# Designing a minibinder for 3,4-dihydroxy-2-butanone 4-phosphate synthase

Target sequence: MPLSHVEALVEDIRAGKMVILMDDEDRENEGDLVMAATHVRPEDINFMITHARGLVCLTLSRERCQQLNLPLMVDHNGAQHATNFTLSIEAAEGITTGISAAERAHTIRTAVAAHAKPSDIVQPGHIFPLMAQPGGVLHRAGHTEAGCDLTRLAGLEPASVICEIINEDGTMARREDLEVFAEKHGLKIGTIADLIHYRMTNEQTVERLGQQTIETDYGSFELYRYREIGNPDIHLALVKGEPKDGVTTVRVHGFNPTRDLLKLKKQDGEPAWNLDRALQSIASAERGVLVWIGQNHLQDLGPALESLTQPKPLKSNAALSHQYQTIGVGAQILRDLGVEKMKLLSSPLRFNALSGFNLEVVEYITADQTIEN

Starting binder: MDIDEKFERAELRQYLLDEMVIEVALANGILNKKKIKKFFRKAFKRVPKMSIEELKEKIEYVEERIKKYQ

Folding the sequences together gives this model.
Amino acid sequence: MPLSHVEALVEDIRAGKMVILMDDEDRENEGDLVMAATHVRPEDINFMITHARGLVCLTLSRERCQQLNLPLMVDHNGAQHATNFTLSIEAAEGITTGISAAERAHTIRTAVAAHAKPSDIVQPGHIFPLMAQPGGVLHRAGHTEAGCDLTRLAGLEPASVICEIINEDGTMARREDLEVFAEKHGLKIGTIADLIHYRMTNEQTVERLGQQTIETDYGSFELYRYREIGNPDIHLALVKGEPKDGVTTVRVHGFNPTRDLLKLKKQDGEPAWNLDRALQSIASAERGVLVWIGQNHLQDLGPALESLTQPKPLKSNAALSHQYQTIGVGAQILRDLGVEKMKLLSSPLRFNALSGFNLEVVEYITADQTIEN
Amino acid sequence: MDIDEKFERAELRQYLLDEMVIEVALANGILNKKKIKKFFRKAFKRVPKMSIEELKEKIEYVEERIKKYQ
Repeated sequence: MPLSHVEALVEDIRAGKMVILMDDEDRENEGDLVMAATHVRPEDINFMITHARGLVCLTLSRERCQQLNLPLMVDHNGAQHATNFTLSIEAAEGITTGISAAERAHTIRTAVAAHAKPSDIVQPGHIFPLMAQPGGVLHRAGHTEAGCDLTRLAGLEPASVICEIINEDGTMARREDLEVFAEKHGLKIGTIADLIHYRMTNEQTVERLGQQTIETDYGSFELYRYREIGNPDIHLALVKGEPKDGVTTVRVHGFNPTRDLLKLKKQDGEPAWNLDRALQSIASAERGVLVWIGQNHLQDLGPALESLTQPKPLKSNAALSHQYQTIGVGAQILRDLGVEKMKLLSSPLRFNALSGFNLEVVEYITADQTIEN
Repeated sequence: MDIDEKFERAELRQYLLDEMVIEVALANGILNKKKIKKFFRKAFKRVPKMSIEELKEKIEYVEERIKKYQ
């Protein structure tokens, strides 16, 4: 069953229909039902309870959580010992037991009403609120953020009802199960990774903070600083020449301390684009850009060393959301610098991660290209 | 199997599972999203075969335990 384009998912969300969203295989590897919270009906809750069987959660923006005086979800690792925590909710009025699909739908609609007040809800209840990160899927590639993003893109209150899809035997539905579920119930199915890519191509998410001329062992560059909107990470670009004047040699470089600082090699000795090789190539070109992605600058060495010492077969779609996030940030920076056509210092990309950015790769230059001659 | 009984059973099963999550959250003072999801899946495996009457009885039991935290 083919995945739907994000625009088709947004149209169904706008119409009050459910869609299925899958996250990455190396994240939770789960599919959730997602629909607009403002459009929820008793029938929709009944469908979720009967066929998906997961917790019925209500995804909310930070602003909505503040409006309702809801505590944040308690921290990510349970280190806090507070007696207070985020509880499930119930509507203060119009509820008897809270059991029925109609009463759950009423609770949800009460919470997302335009002028909802803290007194309109009580705790505990049978709807589980979750707060989305302000940057949405661009900041955190989770279903909570994706539900709020899809409803916002649909022009609705950025709030959704989500429910994990669990098989009858209690196991989590995976890709093949989800495709069968989608076909059986006539639901569109998509991925959070595609949503990230859609947002990166349609939204300006980086801002230029400044520029300065710098000197390096490789020569002079113009250094540009960038920040993602809603994210404190700083990204850098070193620029030689005028990228807008022609084909530019480009490297989008994620920091890897074992490769770039310690210059450790993989166990099999394969050549790699380390920082030194990339800078040498860019400095020798007429026009060059190195984009340094500032994410993970505090990366733990443990995981990095494990990646060097174990042969790890790539899973389909593994870490795709992270790739879209990194490539998308790099692409927006390159566009801001005037790059249109480029020689990319990289292995060929396995996906059309650059589609929609008006960037053309005229040549991929791999790290091992000169060895084979 | 009767469709109306399937829906009622599904609603009561969901309610019981939610109540069990609420009880665990109250007893421990704090749960994060990962712990809630893990507990929910374990609880789901324990309750899938309960009859409507068994679900109602278990719900009453869990609700009495919840009252101890109020």

None of these binders has been made or assayed, so every structure and binding effect is a prediction.

## The binder's loop and second helix

What does p.Leu31Arg/p.Phe40Tyr do to the starting binder?

The pair is predicted to be beneficial, and this variant becomes the parent on which further substitutions are made. In helix 2, binder Tyr40 keeps the old ring's packing against target Gly54 and Leu55, adds Ile166, and hydrogen-bonds to the backbone of Arg53 and Gly54. Binder Phe44 also reaches target Ile166, while Arg31 in the binder's loop only grazes the target, as leucine does. The new hydroxyl is a plausible cause, but neither substitution is tested alone.

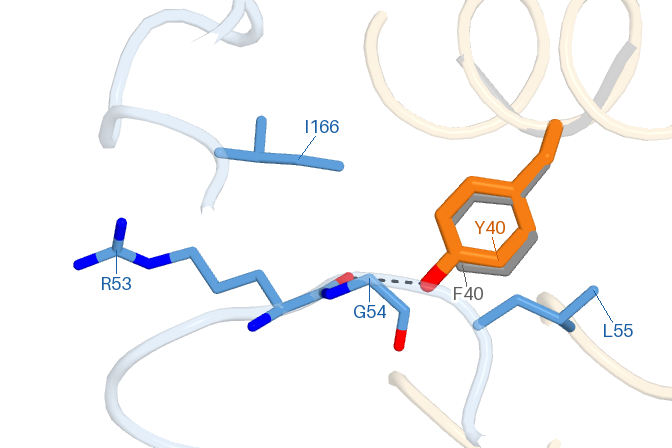
Binder p.Phe40Tyr beside target Arg53, Gly54, Leu55 and Ile166, with the old side chain gray, the new one orange and the target's residues blue. Each close-up shows one of several predicted models, with close polar atoms joined by dashes; only those that persist from model to model count as bonds in the text.

How does p.Ile36Asn, in helix 2, compare with this parent?

It is predicted to be strongly deleterious. Binder Ile36 only brushes target Leu55, yet with asparagine, which makes no lasting contact, the pose shifts. Binder Lys33 loses target Leu130 and Thr144, and binder Lys37 stops packing against target Glu164. The hydrophobic side chain may help position the helix.

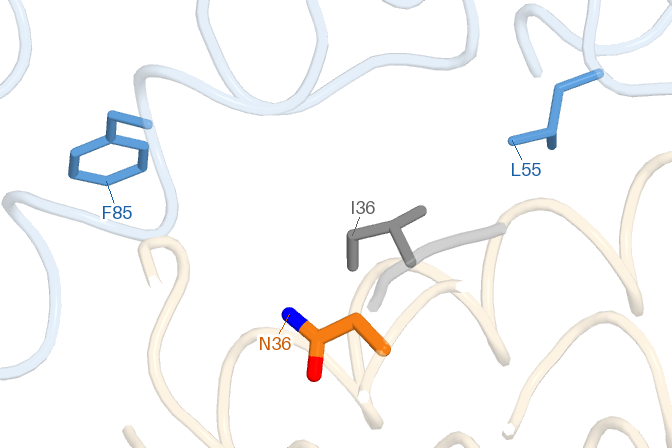
Binder p.Ile36Asn with target Leu55 and Phe85.

What follows from p.Arg31Val in the loop?

A strongly deleterious effect is predicted, and the variant cannot be placed reliably on the target. The faint contacts of binder Arg31 with target Val74 and Phe85 do not explain so large a change.

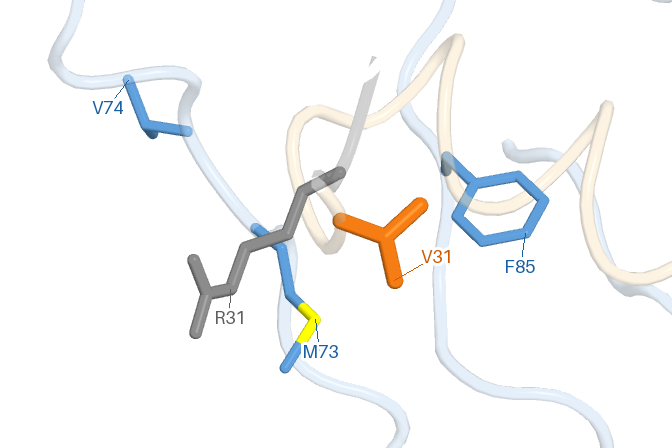
Binder p.Arg31Val, laid onto the parent's pose, with target Met73, Val74 and Phe85.

## The first helix and adjoining loop

What is the effect of p.Glu11Phe in helix 1?

This substitution is predicted to be strongly deleterious. Binder Glu11 rests against target Ser100 and hydrogen-bonds to the backbone of Ala101. Phenylalanine packs against target Ile99 and Ser100 but cannot form that bond, and binder Phe7 loses target Asn46. Extra packing seems a poor exchange for the polar anchor.

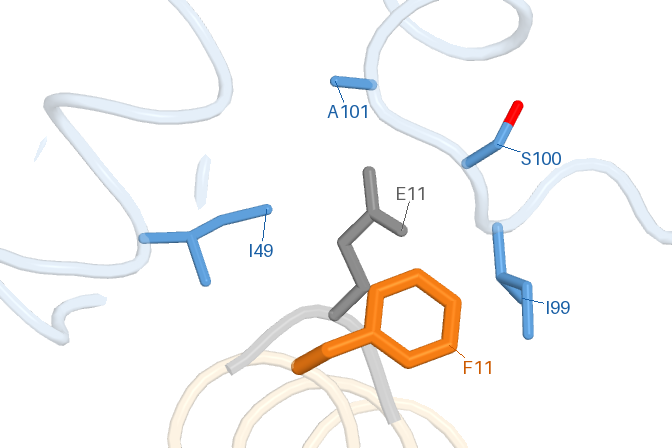
Binder p.Glu11Phe with target Ile49, Ile99, Ser100 and Ala101.

How does p.Val21Leu/p.Arg31Met fare?

The prediction is strongly deleterious. In helix 1, binder Leu21 keeps valine's contact with target Phe128 and adds Leu55, while binder Met31 remains as peripheral as arginine. Farther away, binder Glu11 loses its hold on target Ser100 and Ala101. That loss may matter, and either substitution could be responsible.

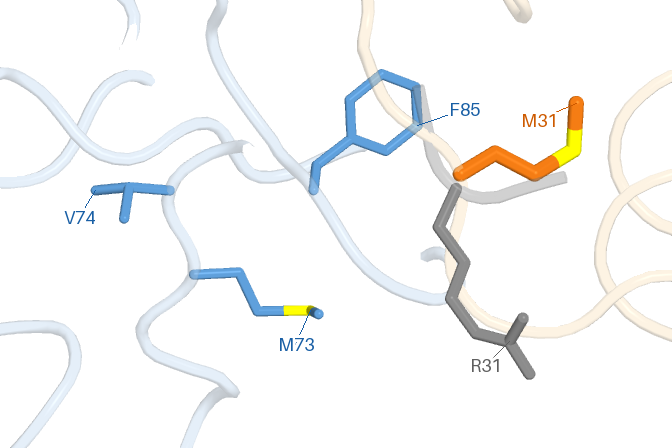
Binder p.Arg31Met with target Met73, Val74 and Phe85.

What happens when helix 1 carries p.Glu11Asp/p.Tyr15Asn/p.Glu19Tyr?

Together they are predicted to be strongly deleterious. The shorter binder Asp11 loses target Ser100 and Ala101. Binder Asn15 retains target Ile99 but lacks tyrosine's contact with His126, and binder Tyr19 trades a hydrogen bond to that histidine for packing. The cost cannot be assigned to any one change.

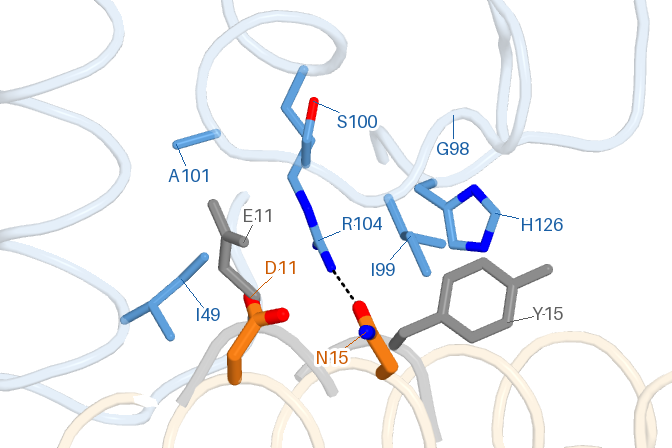
Binder p.Glu11Asp/p.Tyr15Asn with target Ile99, Ser100, Ala101 and His126.

What does p.Ala10Gly do in the same helix?

It is predicted to be strongly deleterious. Binder Ala10 lightly touches target Ile49 and Thr50, and glycine grazes only Ile49. Hydrogen bonds disappear from binder Gln14 to target Gly54 and from binder Lys33 to target Thr144. Glycine's flexibility may weaken the helix and so disturb distant contacts.

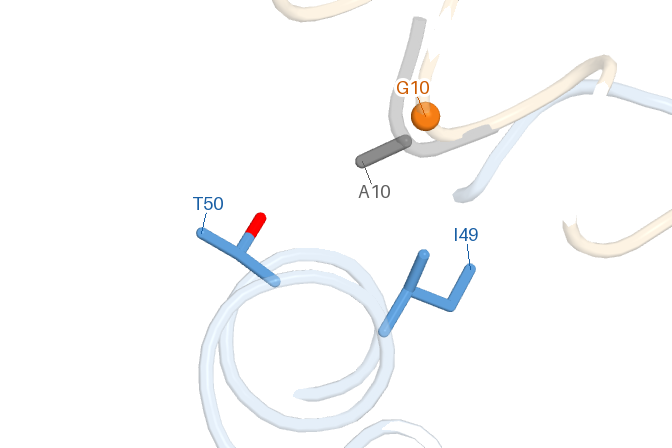
Binder p.Ala10Gly with target Ile49 and Thr50.

## Charged and polar sites on both helices

How does the parent respond to p.Pro48Lys in helix 2?

The substitution is predicted to be beneficial and is carried forward. Proline has no stable target contact, whereas binder Lys48 lies against target Asp169 and hydrogen-bonds to its backbone. A long, positive side chain probably suits this acidic loop, and removing proline may also steady the helix.

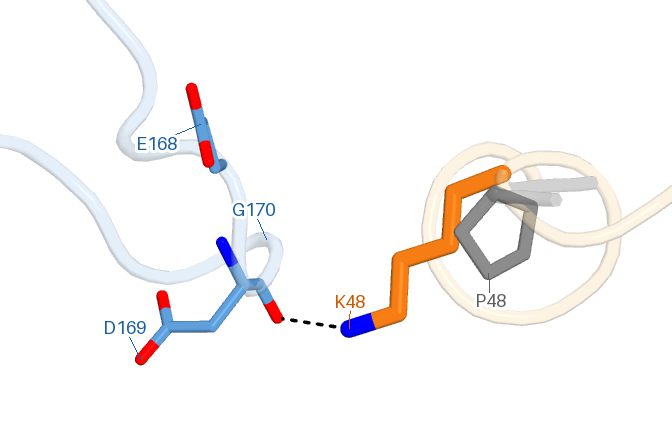
Binder p.Pro48Lys with target Glu168, Asp169 and Gly170.

What comes of p.Lys33Glu/p.Lys37Phe/p.Phe44Tyr, all in helix 2?

The combination is predicted to be neutral, so the parent stays. Binder Glu33 turns a like-charge encounter with target Arg140 into a salt bridge. Binder Phe37 gives up salt bridges to target Glu28, Glu30 and Glu164 for packing against Leu55, Cys57 and Leu130. Binder Tyr44 keeps its ring contacts and adds a hydrogen bond to the backbone of target Glu168. Gains and losses may cancel.

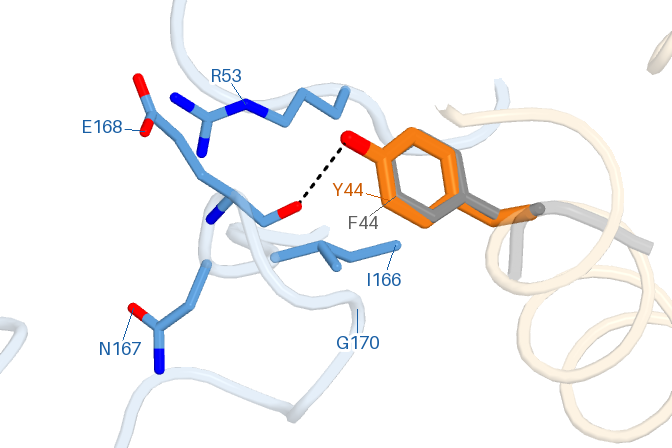
Binder p.Phe44Tyr with target Arg53, Ile166, Glu168 and Gly170.

What about p.Asp18Ser in helix 1?

A deleterious effect is predicted. Serine still touches target Phe128 but loses aspartate's salt bridge to Arg104 and packing against His126. Binder Glu11 also loses its bond to target Ala101, suggesting that the charge pair helps seat this helix.

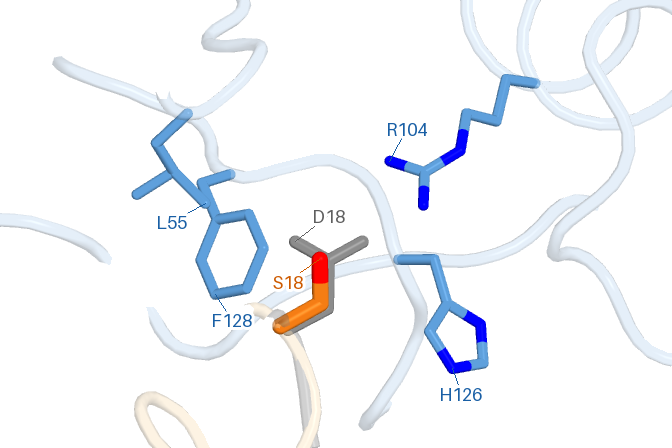
Binder p.Asp18Ser with target Arg104, His126 and Phe128.

How does p.Arg13His/p.Lys48Asn compare with the parent?

This variant is predicted to be deleterious. In helix 1, binder His13 avoids arginine's like-charge approach to target Arg53 but forfeits its hydrogen bond to the Ile49 backbone. Binder Asn48 bonds to the backbone of target Glu168 instead of Asp169. Binder Glu11 and Lys45 lose target Ala101 and Gly170, respectively. Any relief of repulsion appears to be outweighed.

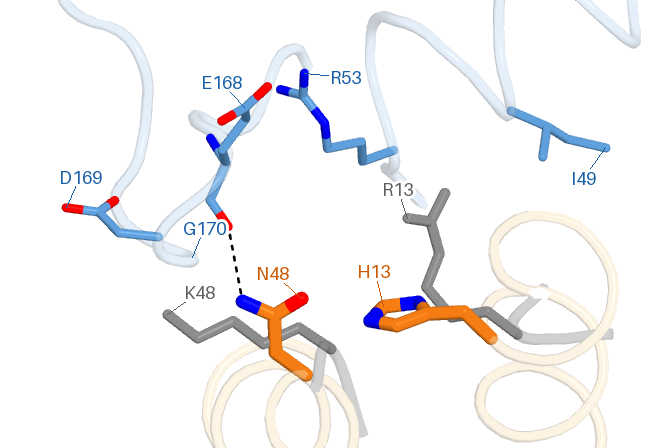
Binder p.Arg13His/p.Lys48Asn with target Ile49, Arg53, Glu168 and Asp169.

## The packing faces of the helices

What is the result of p.Ala25Ile/p.Asn32Gly/p.Lys37Phe?

The set is predicted to be beneficial and joins the parent. In helix 1, binder Ile25 reaches target Phe85 and Leu87, where alanine makes no lasting contact. Binder Phe37 replaces lysine's salt bridges with packing against target Leu55, Cys57 and Glu164. Binder loop position 32 has no stable contact before or after. Added hydrophobic packing may explain the gain, but Phe37 also appears in the neutral variant, and no substitution is isolated.

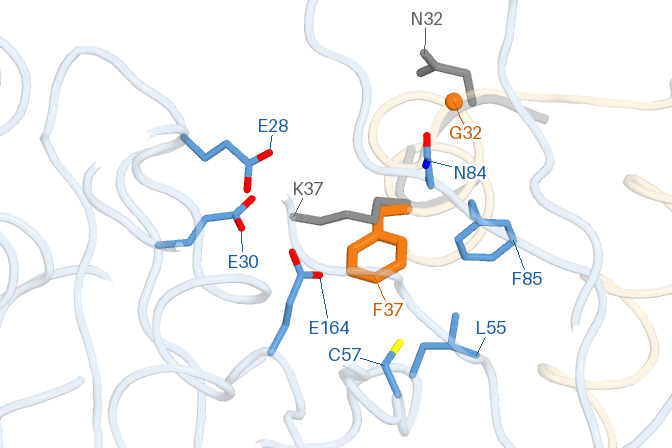
Binder p.Asn32Gly/p.Lys37Phe with target Glu28, Glu30, Leu55, Cys57, Phe85 and Glu164.

Where does p.Gln14Asn/p.Lys33Glu/p.Tyr40Phe lead?

The predicted effect is deleterious. In helix 1, binder Asn14 keeps target Ile49 but loses Arg104 and the bond to Gly54. Binder Glu33 gains a salt bridge to target Arg140 while losing Thr83 and Leu130. Binder Phe40 packs like tyrosine but cannot bond to the backbone of target Arg53 and Gly54. This fits a role for hydrogen bonds to that loop, without proving it.

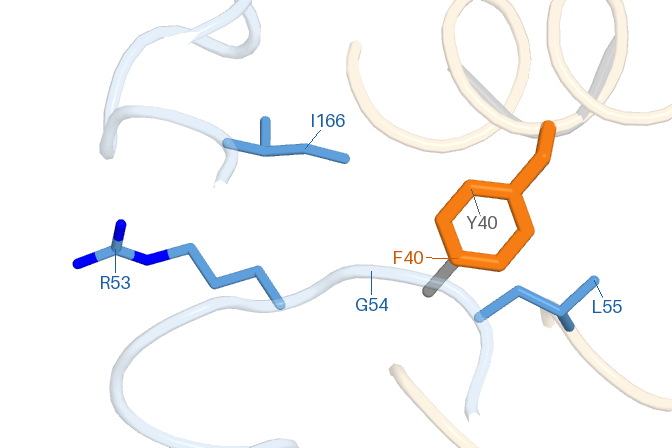
Binder p.Tyr40Phe with target Arg53, Gly54, Leu55 and Ile166.

How does helix 2 take p.Arg41Lys/p.Phe44Ile?

The pair is predicted to be strongly deleterious. Binder Lys41 retains target Glu30 and Met172 but lacks arginine's salt bridge to Glu164. Binder Ile44 keeps target Arg53 but loses Ile166 and Gly170, and binder Tyr40 also loses target Ile166. New packing elsewhere does not compensate. Arginine's broad charged group and phenylalanine's ring probably span partners that their replacements cannot.

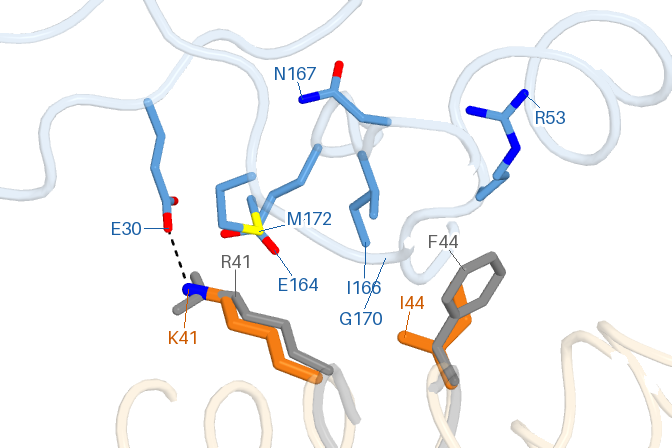
Binder p.Arg41Lys/p.Phe44Ile with target Glu30, Arg53, Glu164, Ile166, Gly170 and Met172.

What does p.Ile22Tyr do in helix 1?

It is predicted to be deleterious. Tyrosine keeps isoleucine's contact with target Pro124 and adds Leu87, but binder Glu19 loses its hydrogen bond to target His126. The bulkier ring may disturb that neighboring pair.

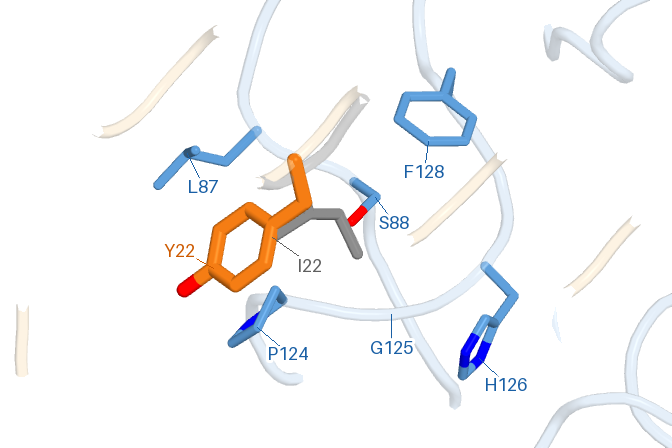
Binder p.Ile22Tyr with target Leu87, Pro124 and His126.

## The whole interface

The best design carries p.Ala25Ile/p.Leu31Arg/p.Asn32Gly/p.Lys37Phe/p.Phe40Tyr/p.Pro48Lys. Relative to the start, this set is predicted to be strongly beneficial, and its interface is modelled with confidence.

Final binder: MDIDEKFERAELRQYLLDEMVIEVILANGIRGKKKIFKFYRKAFKRVKKMSIEELKEKIEYVEERIKKYQ

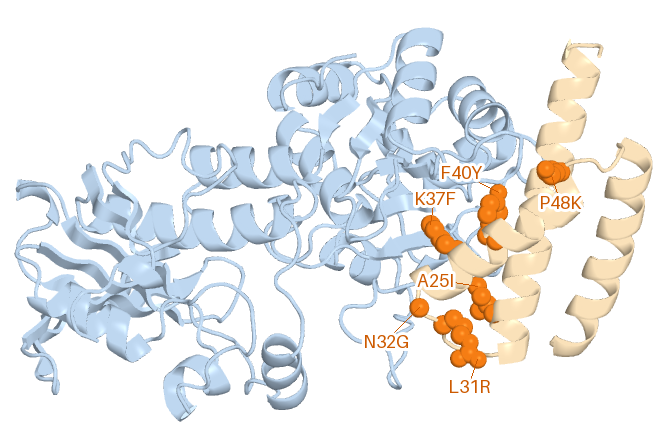
The final complex, with the target pale blue, the binder pale orange and side chains that differ from the start as orange spheres.

## What this target wants from a binder

On helix 1, the predictions favor polar anchors: binder Glu11 and Gln14 for the target backbone at Ala101 and Gly54, binder Asp18 for target Arg104, and binder Glu19 for target His126. Binder Tyr15, Val21, Ile22 and Ile25 supply hydrophobic packing around them.

On helix 2, they favor aromatic rings at binder positions 37, 40 and 44, covering the target around Leu55 and Ile166, with a hydroxyl at 40 for backbone bonding. Binder Arg41 pairs with target Glu30 and Glu164, and binder Lys48 reaches target Asp169. Many of these preferences rest on combined substitutions and remain tentative.

The predictions disfavor removing the charge of binder Asp18, or adding bulk at binder positions 11 and 22 at the expense of hydrogen bonds. They also favor keeping binder Ala10, Arg31 and Ile36, where single substitutions carry large predicted costs even when the original side chain hardly meets the target.